# Side-chain substitutions in a minibinder for RsfS

The target is ribosomal silencing factor RsfS from Shigella flexneri.

Target sequence: MQGKALQDFVIDKIDDLKGQDIIALDVQGKSSITDCMIICTGTSSRHVMSIADHVVQESRAAGLLPLGVEGENSADWIVVDLGDVIVHVMQEESRRLYELEKLWS

Starting binder: SSEIFKEIAERVIEVVEEAGSVDEVKRRLEEVYNDFKTDDPHVRKFLYIMLKLGLLHWRYRNQ

The predicted pose of the binder on its target:
Amino acid sequence: MQGKALQDFVIDKIDDLKGQDIIALDVQGKSSITDCMIICTGTSSRHVMSIADHVVQESRAAGLLPLGVEGENSADWIVVDLGDVIVHVMQEESRRLYELEKLWS
Amino acid sequence: SSEIFKEIAERVIEVVEEAGSVDEVKRRLEEVYNDFKTDDPHVRKFLYIMLKLGLLHWRYRNQ
């Protein structure tokens, strides 16, 4: 599973747990790291952890092992790296602080 | 404040684009770590995540 299908899969899994303000950024040609960034907001540390865990578990069940998961010890921002798509699950304060969407614009 | 995050990201991306071997990527990412290591927990988390992503994706691209 890759490309648009992977993006749609991830968005669906975030929606399952009511992740907020979901955006998908096509960063092909702007970033050498990945093709797509998906960013969403969780309303608490627990919500952020739940969304990230759901994405990880459903990806594994679908046969896609994440390359890595980072930031779990402080759940203001958790990263699920799926290779072609990197998922950022953030509390609103951290989302405003890091402004990840502006790093490649 | 957002300028430091952009600087870190740009340094990591430069390494990922330029490195021709795993030894080079590890050495140059260590240089980025040393240049930006700090007691600021927000910058420290951003730095750590970017370094991890950089190494993982250099390997992913070069498999």

All structures and outcomes here are computed predictions, and none has been tested experimentally.

## The ends of helix 3

The starting binder is the first template, the best design so far. The first variant has arginine in place of its His57, which hydrogen-bonds to target Asp81 and the Ile33 backbone and rests against Gly83 and Ile86. This yields a binder predicted to grip about as firmly as the template. Arginine forms a salt bridge with Asp81, but binder Lys45 loses contacts, possibly cancelling the gain. Histidine stays.

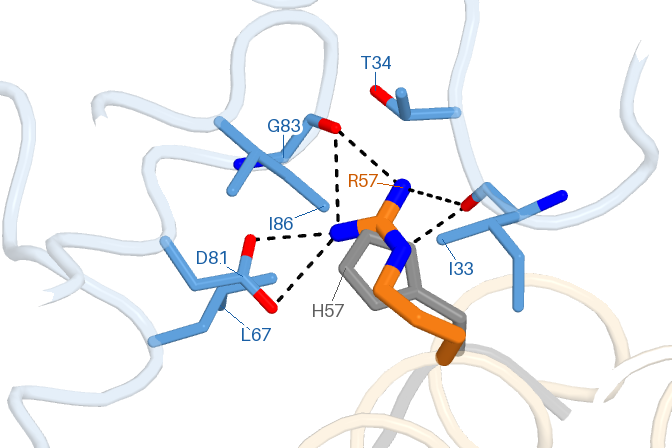
Arginine (orange) in place of His57 (gray), with target residues including Ile33, Asp81 and Gly83 in blue. Only one of the repeated predictions is pictured each time, with dashes for its possible hydrogen bonds; the description keeps to bonds found in a majority of the models.

Next comes tyrosine in place of binder His42, which lies against target Leu97 and Tyr98 and makes a backbone hydrogen bond to the latter. Relative to the template, this slightly strengthens the predicted association, and the variant becomes the template. The contacts are unchanged, though the larger ring may cover these side chains better.

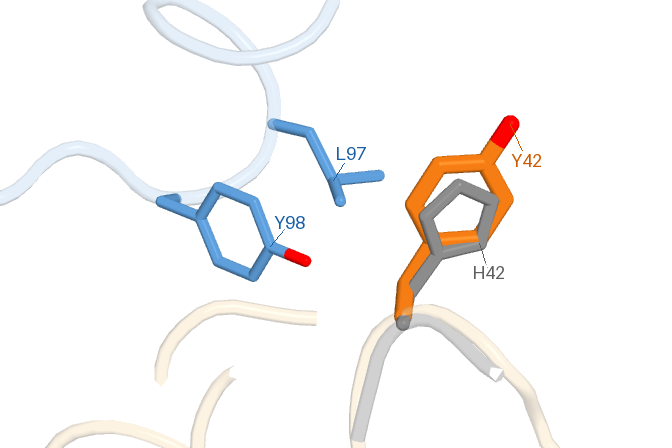
Tyrosine in place of His42, beside target Leu97 and Tyr98.

With asparagine in place of binder His57, the neighbor of target Ile33, Asp81, Gly83 and Ile86, predicted binding is about unchanged, and histidine is retained. Asparagine still touches Ile33 and hydrogen-bonds to Asp81, which may be enough here.

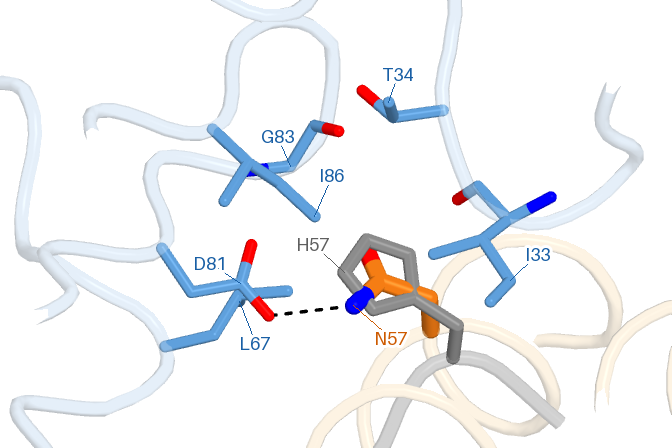
Asparagine in place of His57, near target Ile33, Asp81 and Ile86.

Binder Lys45 forms a salt bridge with target Asp76, hydrogen-bonds to Ser74 and the Trp77 backbone, and lies against Trp77. Asparagine in its place yields a binder expected to grip far less firmly than the template. It trades all these contacts for a hydrogen bond to target Tyr98, probably because it lacks lysine's reach and charge.

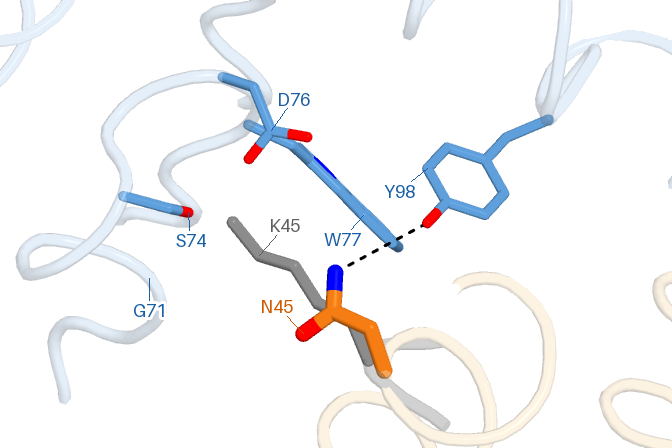
Asparagine in place of Lys45, with target Ser74, Asp76, Trp77 and Tyr98.

## Around target Ser32

Serine goes in place of Val16, a residue of binder helix 1 that only grazes target Ser32. Relative to the template, this weakens the modelled association. Serine finds no lasting target contact, and binder Phe5 and Glu17 lose packing. So slight an original contact hardly explains the result; helix 1 may settle differently.

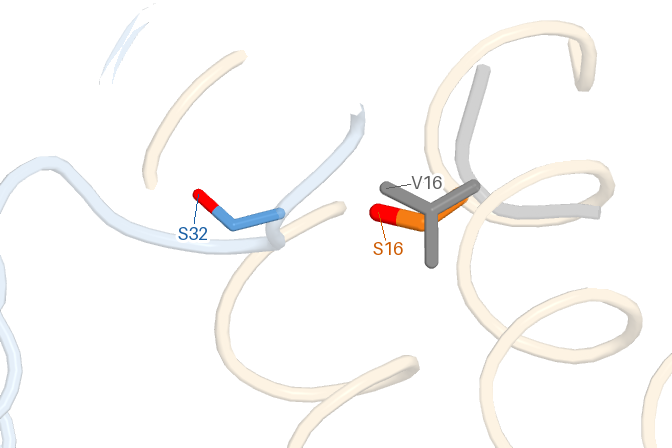
Serine in place of Val16, near target Ser32.

With phenylalanine in place of binder Arg61, which also just brushes target Ser32, predicted binding falls far below the template's. The ring makes only glancing contact with target Ile33 and Asp84, while binder Ile13, Glu17 and Leu53 lose packing. This partly polar edge may suit arginine better, although the local contacts do not explain so large a loss.

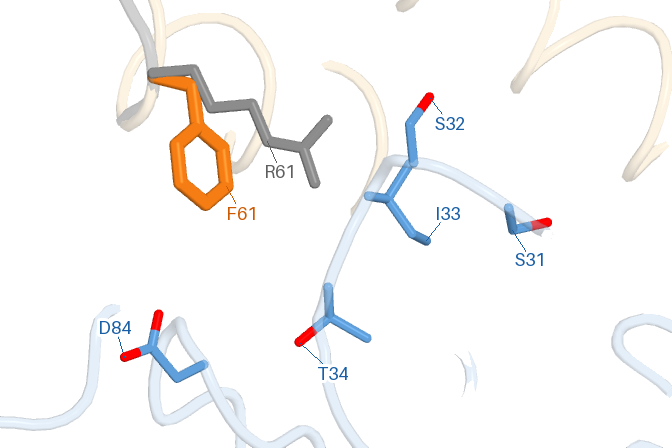
Phenylalanine in place of Arg61, near target Ser32, Ile33 and Asp84.

## The face of helix 3

Binder Phe46 nestles among target Trp77, Tyr98, Leu100 and Leu103. Valine in its place yields a binder predicted to hold far less firmly than the template. No reliable bound arrangement emerges, so new contacts cannot be assigned. Valine is presumably too small to fill this hydrophobic site.

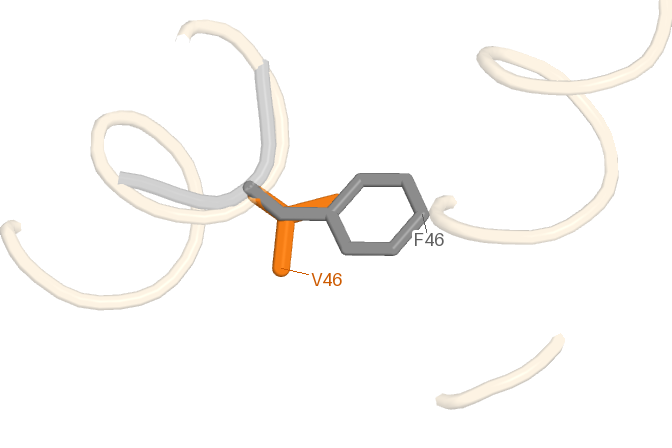
Valine in place of Phe46, with the old binder overlaid on the new pose and no target residue close enough to draw.

Another variant has arginine in place of binder Lys52, which rests against target Glu70. Relative to the template, this greatly weakens the computed association, and the binder's placement becomes uncertain. Both residues are positive, and the contacts offer no explanation: a chemically conservative substitution can still be costly.

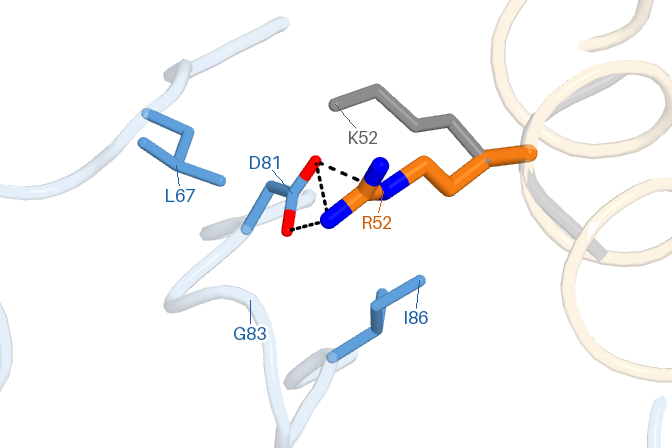
Arginine in place of Lys52, with the old binder overlaid on the new pose near target Leu67, Asp81, Gly83 and Ile86.

With isoleucine in place of binder Tyr42, which covers target Leu97 and Tyr98, predicted binding is probably weaker, and tyrosine stays. Isoleucine keeps the same partners and backbone hydrogen bond, while contacts along helix 1 shift. A flat ring may fit here better than a branched aliphatic chain.

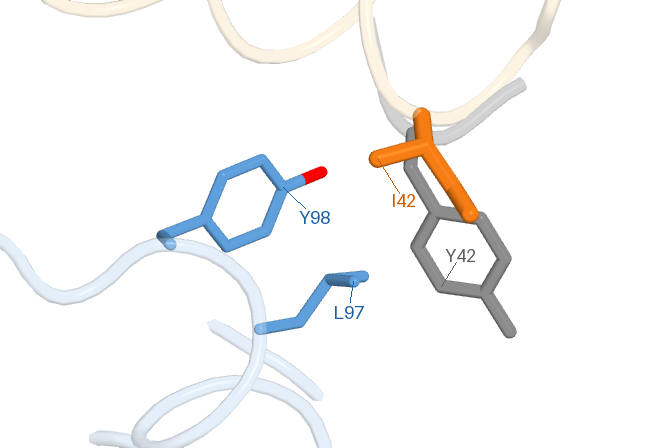
Isoleucine in place of Tyr42, beside target Leu97 and Tyr98.

## The target's polar loops and acidic residues

Binder Glu17 sits against target Ser32. Asparagine in its place yields a binder expected to grip about as firmly as the template, and is not adopted. The amide hydrogen-bonds to Ser32, and the result suggests that a negative charge is unnecessary here.

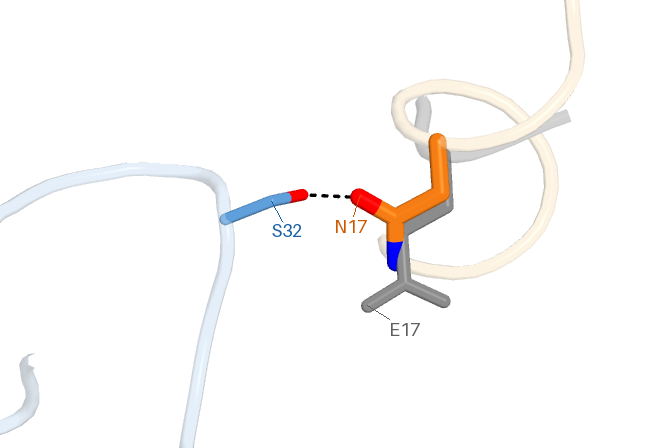
Asparagine in place of Glu17, beside target Ser32.

Arginine again goes in place of binder His57, the hydrogen-bonding partner of target Ile33 and Asp81, now with binder Tyr42 present. Relative to the template, this weakens the predicted association. The salt bridge to Asp81 forms again, but Tyr42 loses its packing against target Tyr98, and binder Ile13 and Lys45 also lose contacts. A substitution's value apparently depends on the surrounding sequence.

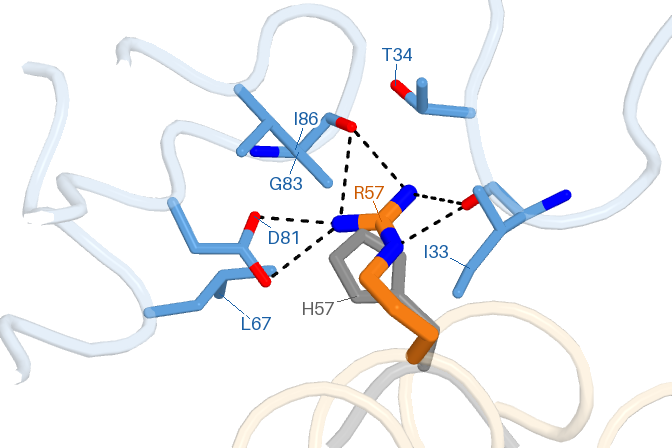
Arginine in place of His57, among target Ile33, Asp81, Gly83 and Ile86.

With isoleucine in place of binder Lys45, the partner of target Ser74, Asp76 and Trp77, computed binding is far weaker than the template's. The complex has no dependable geometry. Like asparagine, isoleucine is shorter and uncharged, which supports a need for a long, positive side chain.

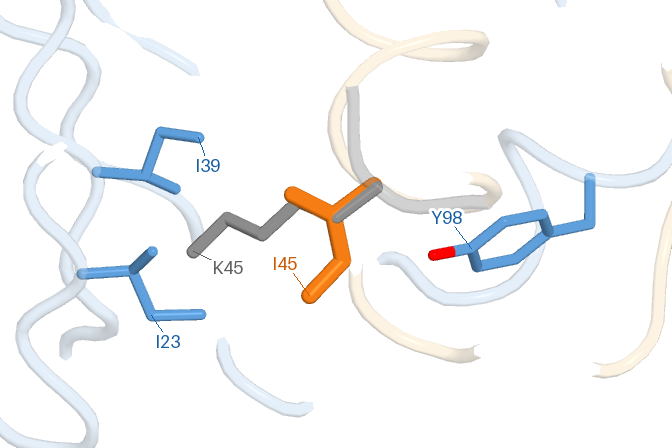
Isoleucine in place of Lys45, with the old binder overlaid on the new pose near target Ile23, Ile39 and Tyr98.

Binder Leu56 only skims target Leu67, Gly68, Glu70 and Asp81. Arginine in its place yields a binder predicted to grip more firmly, and this becomes the template. Arginine lies against Leu67 and forms salt bridges with Glu70 and Asp81. Its hydrocarbon stem likely supplies packing while its charged tip reaches carboxylates that leucine cannot pair with.

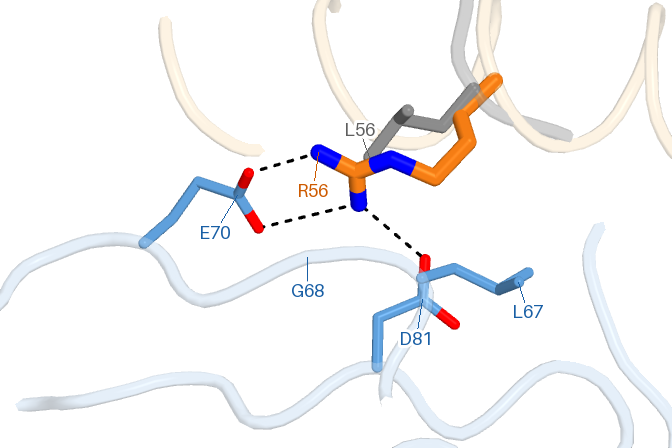
Arginine in place of Leu56, with target Leu67, Gly68, Glu70 and Asp81.

## The face of helix 1

Tryptophan goes in place of binder Phe5, which touches target Leu97 and Tyr98. Relative to the template, this leaves the modelled association essentially unaltered, so phenylalanine stays. Tryptophan keeps those contacts and adds a hydrogen bond to the Leu97 backbone. That bond may merely replace one to water.

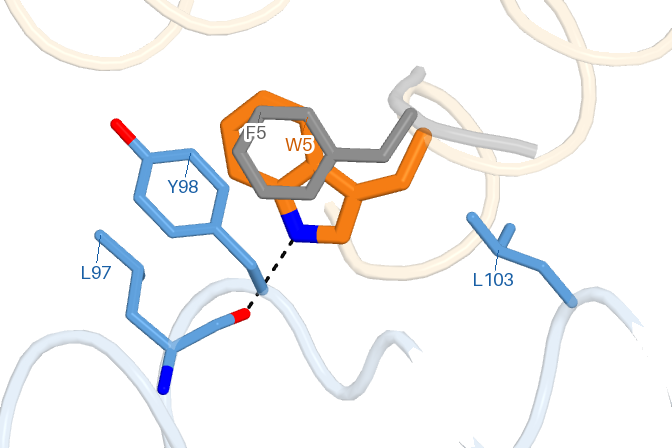
Tryptophan in place of Phe5, near target Leu97, Tyr98 and Leu103.

With glutamate in place of binder Ile13, which rests against target Ile33 and Trp104, predicted binding improves, and the variant becomes the template. Glutamate preserves that packing and hydrogen-bonds to target Ser31, Trp104 and the Ser32 backbone. The gain plausibly arises because its carboxylate accepts bonds from donors bordering an apparently hydrophobic site.

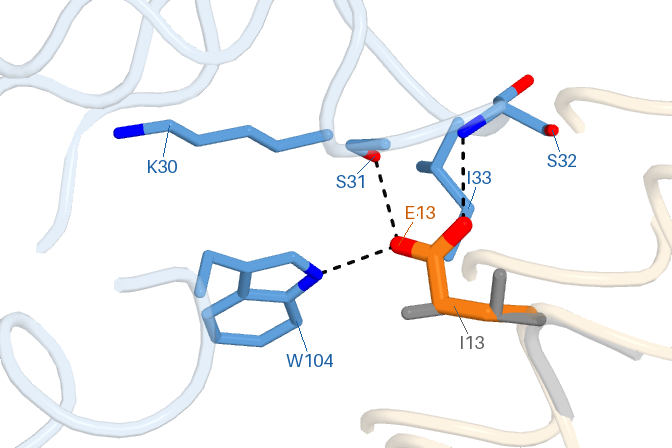
Glutamate in place of Ile13, with target Ser31, Ser32, Ile33 and Trp104.

## Along the target's strands

Arginine goes in place of binder Lys45, which engages target Ser74, Asp76 and Trp77. This yields a binder expected to hold about as firmly as the template, and lysine stays. Arginine loses the bonds to the target backbone but keeps the Asp76 salt bridge, the Ser74 side-chain bond and the Trp77 packing. Length and positive charge thus seem to be what matters.

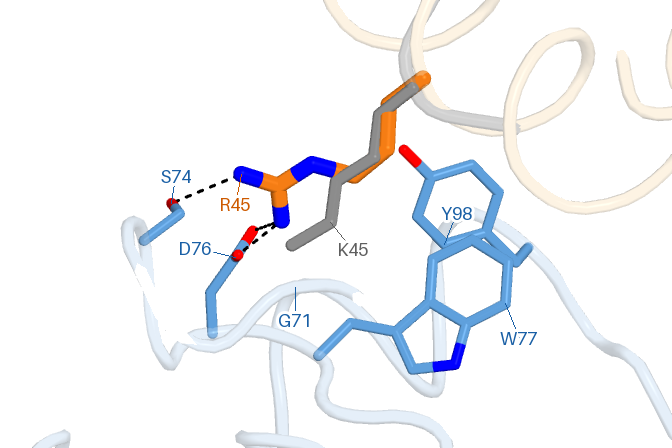
Arginine in place of Lys45, beside target Ser74, Asp76 and Trp77.

Tryptophan goes in place of binder Leu53, which lies against target Asp81 and Ile86. Relative to the template, this sharply weakens the predicted association. The indole touches target Ile33, Thr34, Ile86 and Trp104, but binder Val16, Lys45 and Lys52 lose contacts. Its bulk probably disturbs the surrounding fit.

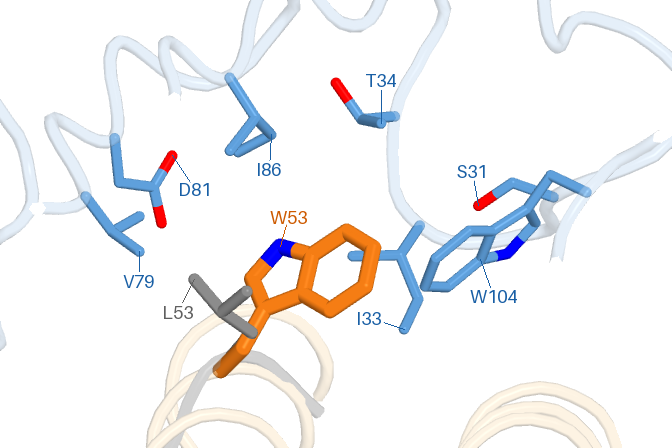
Tryptophan in place of Leu53, among target Ile33, Thr34, Ile86 and Trp104.

## The whole interface

The best design carries tyrosine in place of His42, arginine in place of Leu56 and glutamate in place of Ile13. It is predicted to bind far better than the starting binder, with a confidently modelled interface.

Final binder: SSEIFKEIAERVEEVVEEAGSVDEVKRRLEEVYNDFKTDDPYVRKFLYIMLKLGLRHWRYRNQ

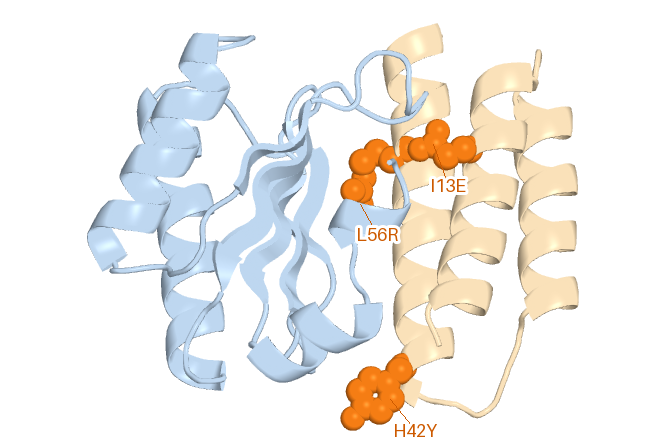
The final complex, with the target pale blue, the binder pale orange and the substituted side chains as orange spheres.

The predictions favor a binder whose helix 3 sets a large hydrophobic residue, Phe46, among target Trp77, Tyr98, Leu100 and Leu103. They favor long, positive side chains at binder position 45, facing target Asp76, and at 56, facing target Glu70 and Asp81. On helix 1, they favor glutamate at 13 to bond with target Ser31, Ser32 and Trp104. Tyrosine at binder position 42 offers a slight advantage, while 5 accepts either aromatic residue tested, and 17 and 57 tolerate asparagine.

The predictions argue against shrinking binder Phe46, putting a shorter, neutral residue at 45 or enlarging Leu53 to tryptophan. They also disfavor serine at 16, phenylalanine at 61, arginine at 52 and, with Tyr42 present, arginine at 57. Overall, they favor added polar contacts that leave the existing packing largely intact.